Side-chain replacements in an antibody Fv modelled against the copper chaperone PCu(A)C

A tyrosine on a β-strand, flanked by acidic and amide side chains, marked the site on the target, the copper chaperone PCu(A)C from Thalassotalea. The binder was an antibody Fv, with each chain numbered sequentially rather than by an antibody scheme. All structures and binding outcomes were predictions from modelled interfaces, not measurements.

Target sequence (possibly a single domain): MKKILSLAFALFTFDIAAHHLIIEQPYAKETIPGSKVNSAYMVINNHSDKSLKLLSVTSPISDRIELHEHTFVDQMMKMQQVDAITIEAGDYVALQPHGYHLMIFKPKQALKAGKEIELSLYFDDGSTATIKVPVVGLSKKSNP

Starting heavy and light chains: VH: EVQLVESGGGLIQPGGSLRLSCAASGFTLSSYYMSWVRQAPGKGLEWVSVIDSDGDTYYADSVKGRFTISRDNSKNTLYLQMSSLRAEDTAVYYCARGGQRIIKYWGQGTMVTVSS VL: DIQMTQSPFTLSASVGDRVTITCRASQSFFINVNWYQQKPGKAPKLLIYANRILHSGVPSRFSGSESGTDFTLTISSLQPEDFATYYCQQRYKGKTTFGQGTKVEIK

Co-folded model of the target and the binder:
């Protein structure tokens, strides 16, 4: 029960998101020298009885974050932006290399291993999840 | 508490028909993907069918055209209508909640034996 | 369709052994692997989802990893209750595929 009613709009939104979703194993890769794009990954576990769609992500670190997927066309991997990522009731979706992922364009500061960034995830039911995302070093493997 | 209870298994001759039922409790069945998974004696798990929350259905190639998954939302019950049964359909049939990515809750199974 | 080739089919081990089971997928894109444990006469139980996340209540001796098209379940120190059959599972474009299973038997 939250007792700060005057600012409850943000607390109300936080309470809704906290009760229905678990974000697991979030990470972002450190900035490759010369690159203006970073990627971020996580598993979104939907504990609710309703299908949810991730619609957008924001962060203080970037003015432009997009939802992307890899597609496989004629043995060629291509990346494309998607409007939403669906997480079915009682199920999960993985944002991972070679699958769905977040693209963070022109971060305001280079992302350095050992630091963290903040992401705010917005869903179609009006709920949000704000998370701390560790930045990990460059690797050939999926790593936190 | 989530519970799934299958029924309707038994002995049937090849070419026959049988309908399996799965009574669900502790959740609203139509909110979730619901699946049938089977296991022939001494063999591995084989996915059979799924119905999604919108009512769209999907089938393994081995059963397509012969099996129909359905639900009755007023009874919170999942069904598998099986027809043109073959010996290779002999298996324990599990009702499960899930089948998009995760299959988290499973019933105890009901045995279907297709034999002369 | 995605094929999941699980190996080994049967594995003999002693309590305390490190056990490794592998599933190889026919492609690496959009493959998230879940792992299930099944004891004789029982329904399967979820162990690991999304390649390496432990389901609630699963002991930490279980772990998962992935490299390219190879997905691995490891039991770091086998316990008596771990003798069972293990299945990997994935779903892609509306179809679900299980591996053939790995029976872990007492040596």
């Amino acid at each position: 029960m939250k007792k700060i009613l005057s600012l409850a709009f943000a607390l109300f939104t936080f309470d809704i998101a906290a009760h229905h979703l678990i974000i697991e194993q979030p990470y972002a890769k450190e900035t490759i020298p010369g690159s203006k794009v970073n990627s971020a990954y996580m598993v979104i576990n939907n504990h609710s009885d309703k299908s949810l769609k991730l619609l957008s992500v924001t962060s203080p670190i970037s003015d432009r974050i997009e939802l992307h997927e890899h597609t496989f066309v004629d043995q060629m991997m291509k990346m494309q932006q998607v409007d939403a990522i669906t997480i079915e009731a009682g199920d999960y979706v993985a944002l991972q290399p070679h699958g769905y992922h977040l693209m963070i364009f022109k971060p305001k500061q280079a992302l350095k291993a050992g630091k963290e960034i903040e992401l705010s995830l917005y869903f179609d039911d009006g709920s949000t999840a704000t998370i701390k995302v560790p930045v990990v070093g460059l690797s050939k493997k999926s790593n936190p | 508490e989530v519970q799934l209870v299958e029924s309707g298994g038994g002995l049937i001759q090849p070419g026959g028909s049988l309908r399996l039922s799965c009574a669900a409790s502790g959740f609203t069945l139509s909110s979730y993907y619901m699946s049938w998974v089977r296991q022939a004696p001494g063999k591995g798990l084989e996915w059979v069918s799924v119905i999604d929350s919108d009512g769209d259905t999907y089938y393994a190639d081995s059963v397509k055209g012969r099996f129909t998954i359905s639900r009755d939302n007023s009874k919170n019950t999942l069904y598998l209508q099986m027809s043109s049964l073959r010996a290779e359909d002999t298996a324990v049939y599990y009702c499960a909640r899930g089948g998009q990515r995760i299959i988290k809750y499973w019933g105890q199974g009901t045995m279907v034996t297709v034999s002369s | 369709d995605i094929q999941m080739t699980q190996s080994p089919f049967t594995l003999s081990a002693s309590v305390g052994d490190r056990v490794t089971i592998t599933c190889r997928a026919s492609q690496s894109f959009f493959i998230n692997v879940n792992w299930y444990q099944q004891k004789p006469g029982k329904a399967p139980k979820l162990l690991i989802y999304a390649n390496r996340i432990l389901h609630s209540g699963v002991p930490s001796r279980f772990s998962g990893s992935e490299s390219g098209t190879d997905f691995t379940l490891t039991i770091s120190s086998l316990q008596p209750e771990d003798f069972a059959t293990y299945y990997c599972q994935q779903r892609y474009k509306g179809k679900t595929t299980f591996g053939q299973g790995t029976k872990v038997e007492i040596k």

In the starting model, that tyrosine, target Tyr92, was surrounded by light Asn32, Asn34, Tyr49 and Ala50 and heavy Arg101 and Ile102. The backbone of these two heavy residues hydrogen-bonded to target Asp91. Each trial was compared with the reference, the best design up to that point, which was initially the starting Fv.

Trial 1 changed heavy Tyr32 to Trp, light Phe29 to Leu and light Ala50 to Tyr, which presumably left the binder far inferior to the reference in binding. No reliable complex was obtained. Heavy Tyr32 had rested on target Asp49, Ala89 and Gly90, light Phe29 on target Phe72 and Met77, and light Ala50 on target Val43 and Tyr92. Crowding by the larger rings was plausible, but no replacement could be singled out.

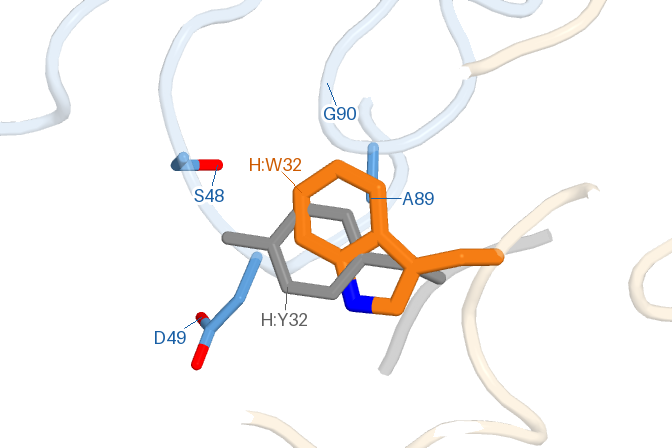
Heavy Tyr32 to Trp near target Asp49, Ala89 and Gly90, with the old side chain gray, the new one orange and target residues blue. The close-ups each come from a single predicted structure, whose polar contacts are dashed; the description keeps to bonds found in a majority of the models.

In trial 2, the binder was modified through light Ala50 to Ile and light Ile53 to Ser, and its predicted affinity fell sharply. The model found no dependable pose. In CDR-L2, light Ala50 sat close enough to target Tyr92 for a backbone hydrogen bond, which a branched side chain might obstruct. Serine would also cover less of target Glu24, Gln25 and Val43 than isoleucine had.

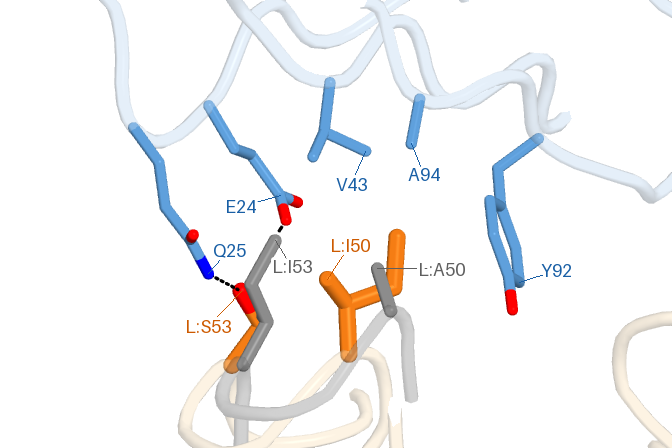
Light Ala50 to Ile and Ile53 to Ser near target Glu24, Gln25, Val43 and Tyr92.

In trial 3, light Asn32 to Tyr, placed alone in the reference, seemed highly unfavorable to predicted binding. The asparagine, in CDR-L1, had lain against target Tyr92 and hydrogen-bonded to target Gln96. The variant could not be placed with confidence, suggesting too little room there for a ring.

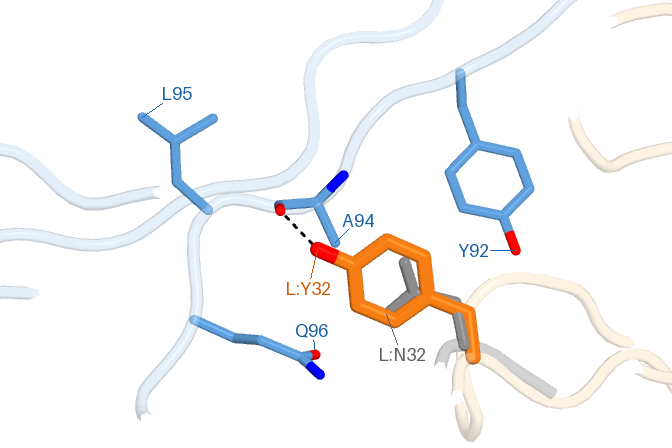
Light Asn32 to Tyr near target Tyr92, Ala94 and Gln96.

Introducing heavy Tyr32 to Glu, light Ser28 to Asn and light Tyr49 to Val in trial 4 greatly lowered the computed affinity. No trustworthy pose emerged. Valine could not reproduce the hydrogen bonds from light Tyr49, a framework residue, to target Glu24 and Asn45, and the glutamate would bring negative charge toward target Asp49. Light Ser28 had made no steady contact.

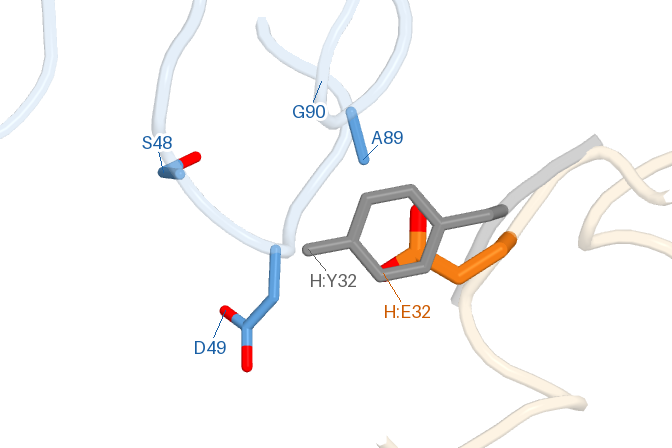
Heavy Tyr32 to Glu, laid onto the earlier design's pose, near target Asp49, Ala89 and Gly90.

Trial 5 evaluated light Ile53 to Tyr, which severely hurt predicted binding. The isoleucine had fitted against target Glu24, Gln25 and Val43, whereas the variant had no well-defined pose. A compact aliphatic group evidently suited this surface better than a long, rigid phenol.

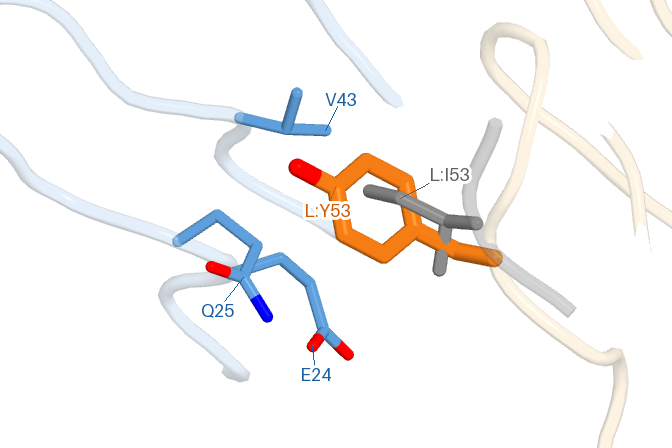
Light Ile53 to Tyr near target Glu24, Gln25 and Val43.

With light Asn32 to Ser and light Ala50 to Met, the binder of trial 6 was expected to bind far worse than the reference. Its placement was uncertain. Both positions bordered target Tyr92, where serine may have offered too little surface or methionine demanded too much space.

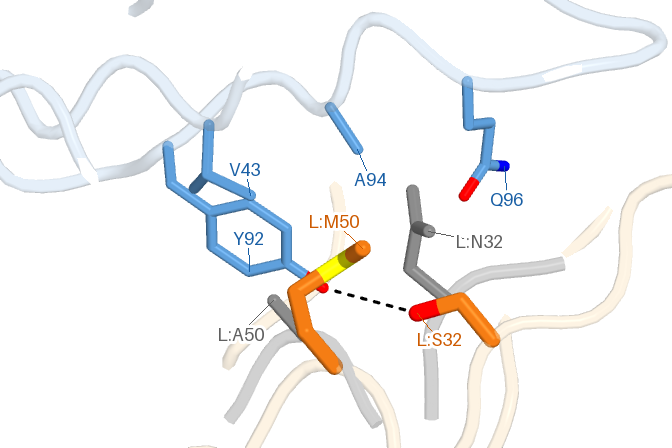
Light Ala50 to Met and Asn32 to Ser near target Val43, Tyr92 and Gln96.

Trial 7 modified the binder through heavy Ser31 to Arg, light Ile31 to Gly and light Ile53 to Phe, and modelled affinity fell. The arginine lost the serine's hydrogen bond to the target Asp49 backbone, while the glycine, like its predecessor, only grazed target Gln96. Phenylalanine kept the isoleucine's partners, but light Ala50 lost contact with target Val43, possibly displaced by the ring. Hydrogen bonds gained elsewhere, to target Glu88 and Gln96, did not compensate.

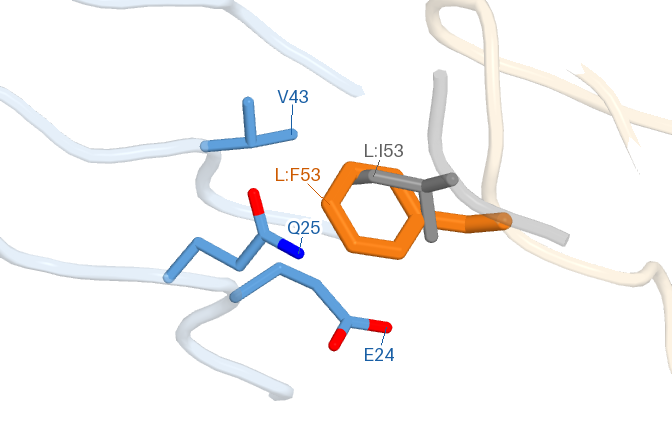
Light Ile53 to Phe near target Glu24, Gln25 and Val43.

In trial 8, heavy Asp56 to Asn with light Asn32 to Thr appeared favorable to predicted binding. Threonine stayed against target Tyr92 and hydrogen-bonded to it instead of target Gln96, as its small size and hydroxyl would allow. Heavy position 56 made no steady contact before or after, although losing its charge might help near an acidic site. The contributions were not separated, and both replacements entered the reference.

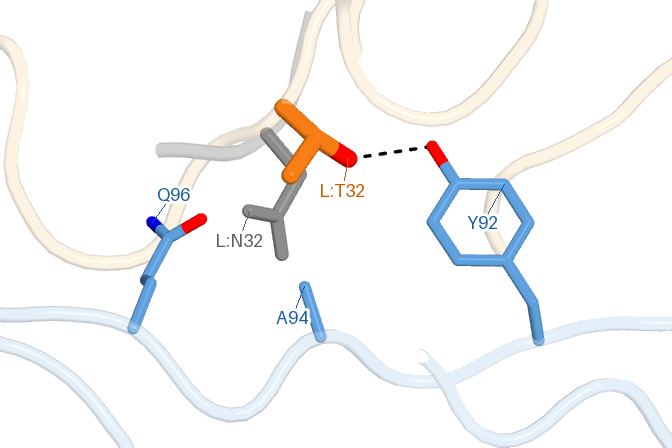
Light Asn32 to Thr near target Tyr92, Ala94 and Gln96.

Introducing heavy Ile102 to Phe, light Ala50 to Tyr and light Ile53 to Gln in trial 9 cut the computed affinity drastically. No credible complex formed. Heavy Ile102, in CDR-H3, and light Ala50 had both touched target Tyr92, so the new rings may have crowded it. Glutamine would also be a more polar partner for target Val43.

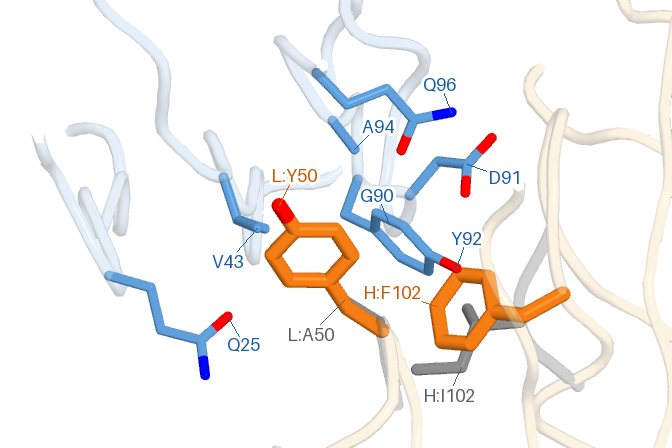
Light Ala50 to Tyr and heavy Ile102 to Phe near target Val43, Asp91 and Tyr92.

Binding was evaluated in trial 10 for heavy Ser31 to Val and light Ala50 to Trp, which were predicted to hurt it badly. The pose was again unresolved. The serine had touched target Asp49, a poor partner for valine. Every enlargement of light Ala50 had coincided with loss of the pose, implying a tight space at target Val43 and Tyr92, though none was tested alone.

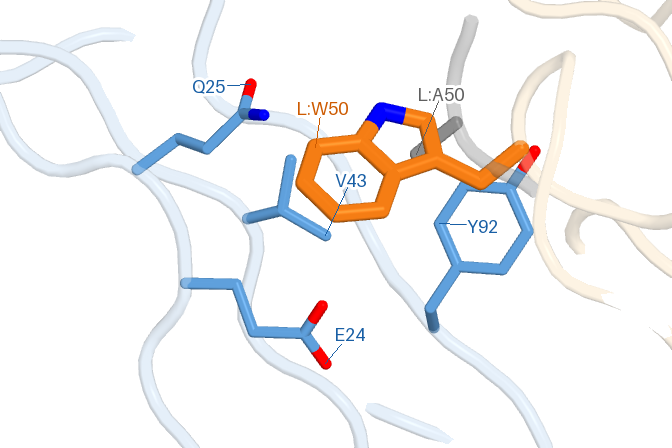
Light Ala50 to Trp near target Gln25, Val43 and Tyr92.

In trial 11, light Arg91 to His presumably made the binder superior to the reference in binding. Neither side chain at this CDR-L3 position steadily touched the target, so the effect was probably indirect. Light Phe30 gained a backbone hydrogen bond with target His98, and heavy Gln100 traded its packing for a backbone hydrogen bond to target Asp91. The histidine was carried forward.

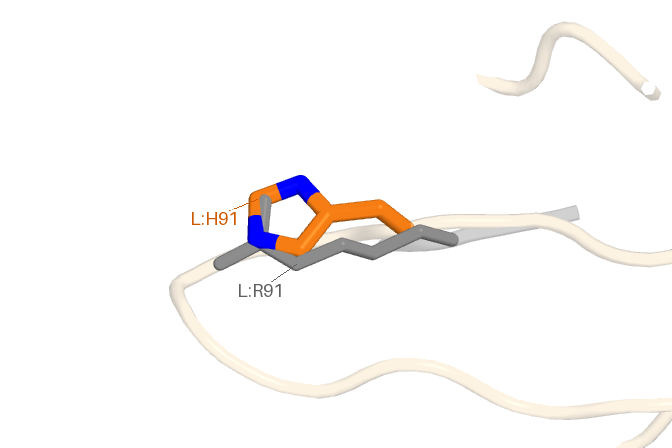
Light Arg91 to His, with no target residue close enough to be drawn.

Through heavy Tyr32 to Val, heavy Tyr33 to Ile and light Tyr49 to Trp, trial 12 brought a steep fall in modelled affinity. Valine scarcely reached target Asp49 and Ala89, while isoleucine still touched target Glu88. Tryptophan stayed against target Tyr92 but lacked the tyrosine's hydrogen bonds to target Glu24 and Asn45. Light Phe30 also lost its hold on target His98, Gly99 and Tyr100.

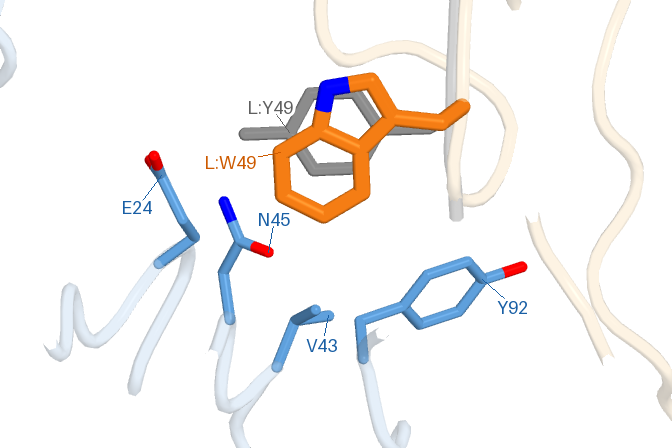
Light Tyr49 to Trp near target Glu24, Asn45 and Tyr92.

In trial 13, light Arg52 to Thr seemed about inconsequential for predicted binding. The arginine's packing on target Gln25 and Pro144 gave way to a hydrogen bond with that glutamine, and heavy Gln100 lost its bond to target Asp91. These changes apparently balanced, and the reference kept arginine.

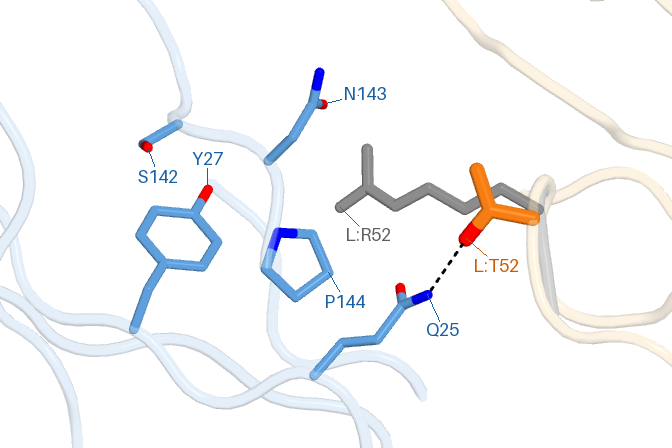
Light Arg52 to Thr near target Gln25 and Pro144.

Introducing heavy Gly98 to Tyr, light Tyr49 to Arg and light Arg52 to Tyr in trial 14 strongly lowered the expected affinity. The model settled on no reliable pose. The glycine had only brushed target Ala89, but might have left no room for a ring. Arginine at light position 49 could pair with target Glu24 in principle, yet lacked the aromatic ring that had met target Tyr92.

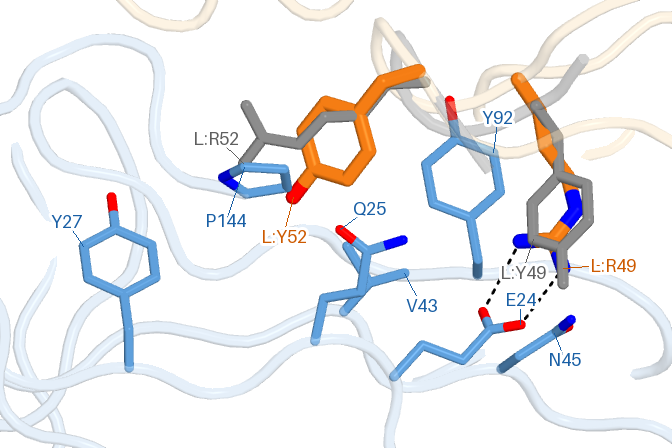
Light Tyr49 to Arg and Arg52 to Tyr near target Glu24, Gln25, Asn45 and Tyr92.

Trial 15 evaluated heavy Gln100 to Gly, heavy Ile102 to Leu and light Phe30 to His, which together helped predicted binding. Histidine kept the phenylalanine's contacts with target Glu69, His98, Gly99 and Tyr100, and its polar ring added hydrogen bonds to target Glu69 and the target His70 backbone. Leucine preserved the backbone bond to target Asp91 and contact with target Tyr92, whereas glycine gave up the glutamine's bond. Light Asn51 and Thr32 now hydrogen-bonded to target Gln96, the latter instead of target Tyr92. All three replacements entered the reference, their individual effects unknown.

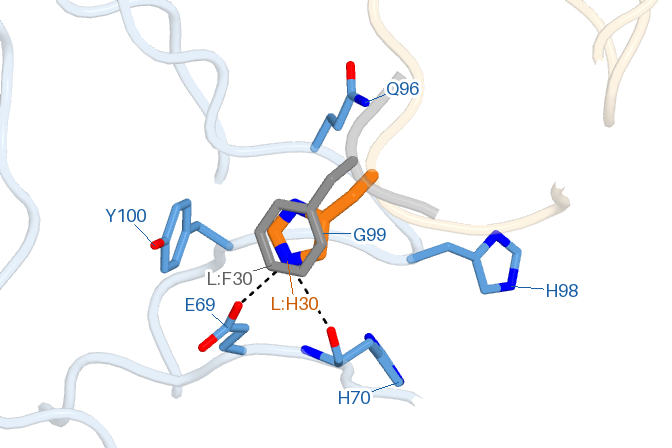
Light Phe30 to His near target Glu69, His70, His98 and Tyr100.

In trial 16, light Thr32 to Leu and light Tyr49 to Gln presumably left binding far inferior to that of the reference. Leucine filled the space by target Tyr92 and Ala94 but could not hydrogen-bond to target Gln96, and light Asn51 lost its bond there too. Glutamine still touched target Tyr92 but no longer bonded to target Glu24 or Asn45. Polar partners probably mattered at one or both positions.

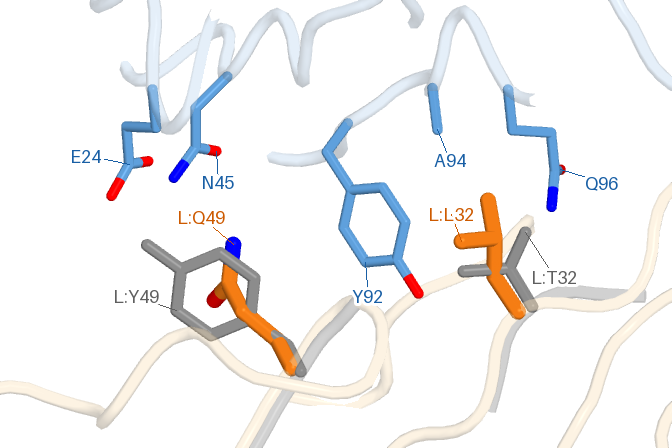
Light Thr32 to Leu and Tyr49 to Gln near target Glu24, Asn45, Tyr92 and Gln96.

The best design was that of trial 15, which had a confidently modelled interface and was predicted to bind far better than the start. It carried heavy Asn56, Gly100 and Leu102 and light His30, Thr32 and His91.

Final heavy and light chains: VH: EVQLVESGGGLIQPGGSLRLSCAASGFTLSSYYMSWVRQAPGKGLEWVSVIDSDGNTYYADSVKGRFTISRDNSKNTLYLQMSSLRAEDTAVYYCARGGGRLIKYWGQGTMVTVSS VL: DIQMTQSPFTLSASVGDRVTITCRASQSFHITVNWYQQKPGKAPKLLIYANRILHSGVPSRFSGSESGTDFTLTISSLQPEDFATYYCQQHYKGKTTFGQGTKVEIK

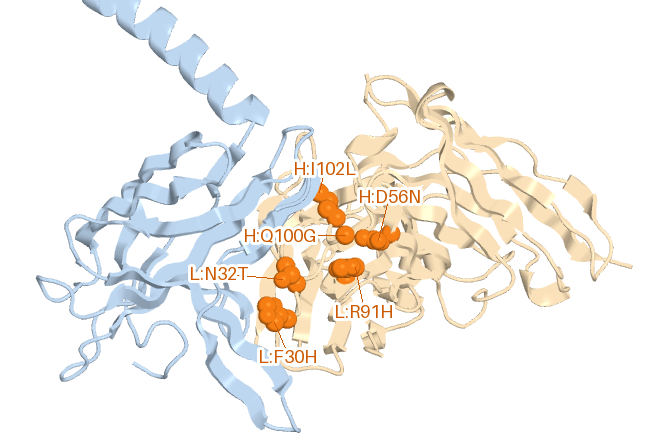
The final complex, with the target pale blue, the binder pale orange and side chains that differ from the start as orange spheres.

For this target, the predictions favored a close enclosure of its Tyr92, with small polar residues at light 32 (threonine) and 34 (asparagine), alanine at light 50 and an aliphatic residue at heavy 102. Around this core, they favored light Tyr49 bonding to target Glu24 and Asn45, light Ile53 against target Val43, heavy Tyr32 over target Ala89 and Gly90, and CDR-H3 backbone bonds to target Asp91. The best design also placed a hydrogen-bonding ring at light 30, beside target Glu69. Histidine was preferred to arginine at light 91 despite making no steady contact, and light 52 accepted arginine or threonine.

The clearest things to avoid, each tested alone, were tyrosine at light 32 and at light 53. Enlarging light Ala50 or replacing light Tyr49 or heavy Tyr32 also consistently accompanied much weaker predicted binding, although always alongside other replacements.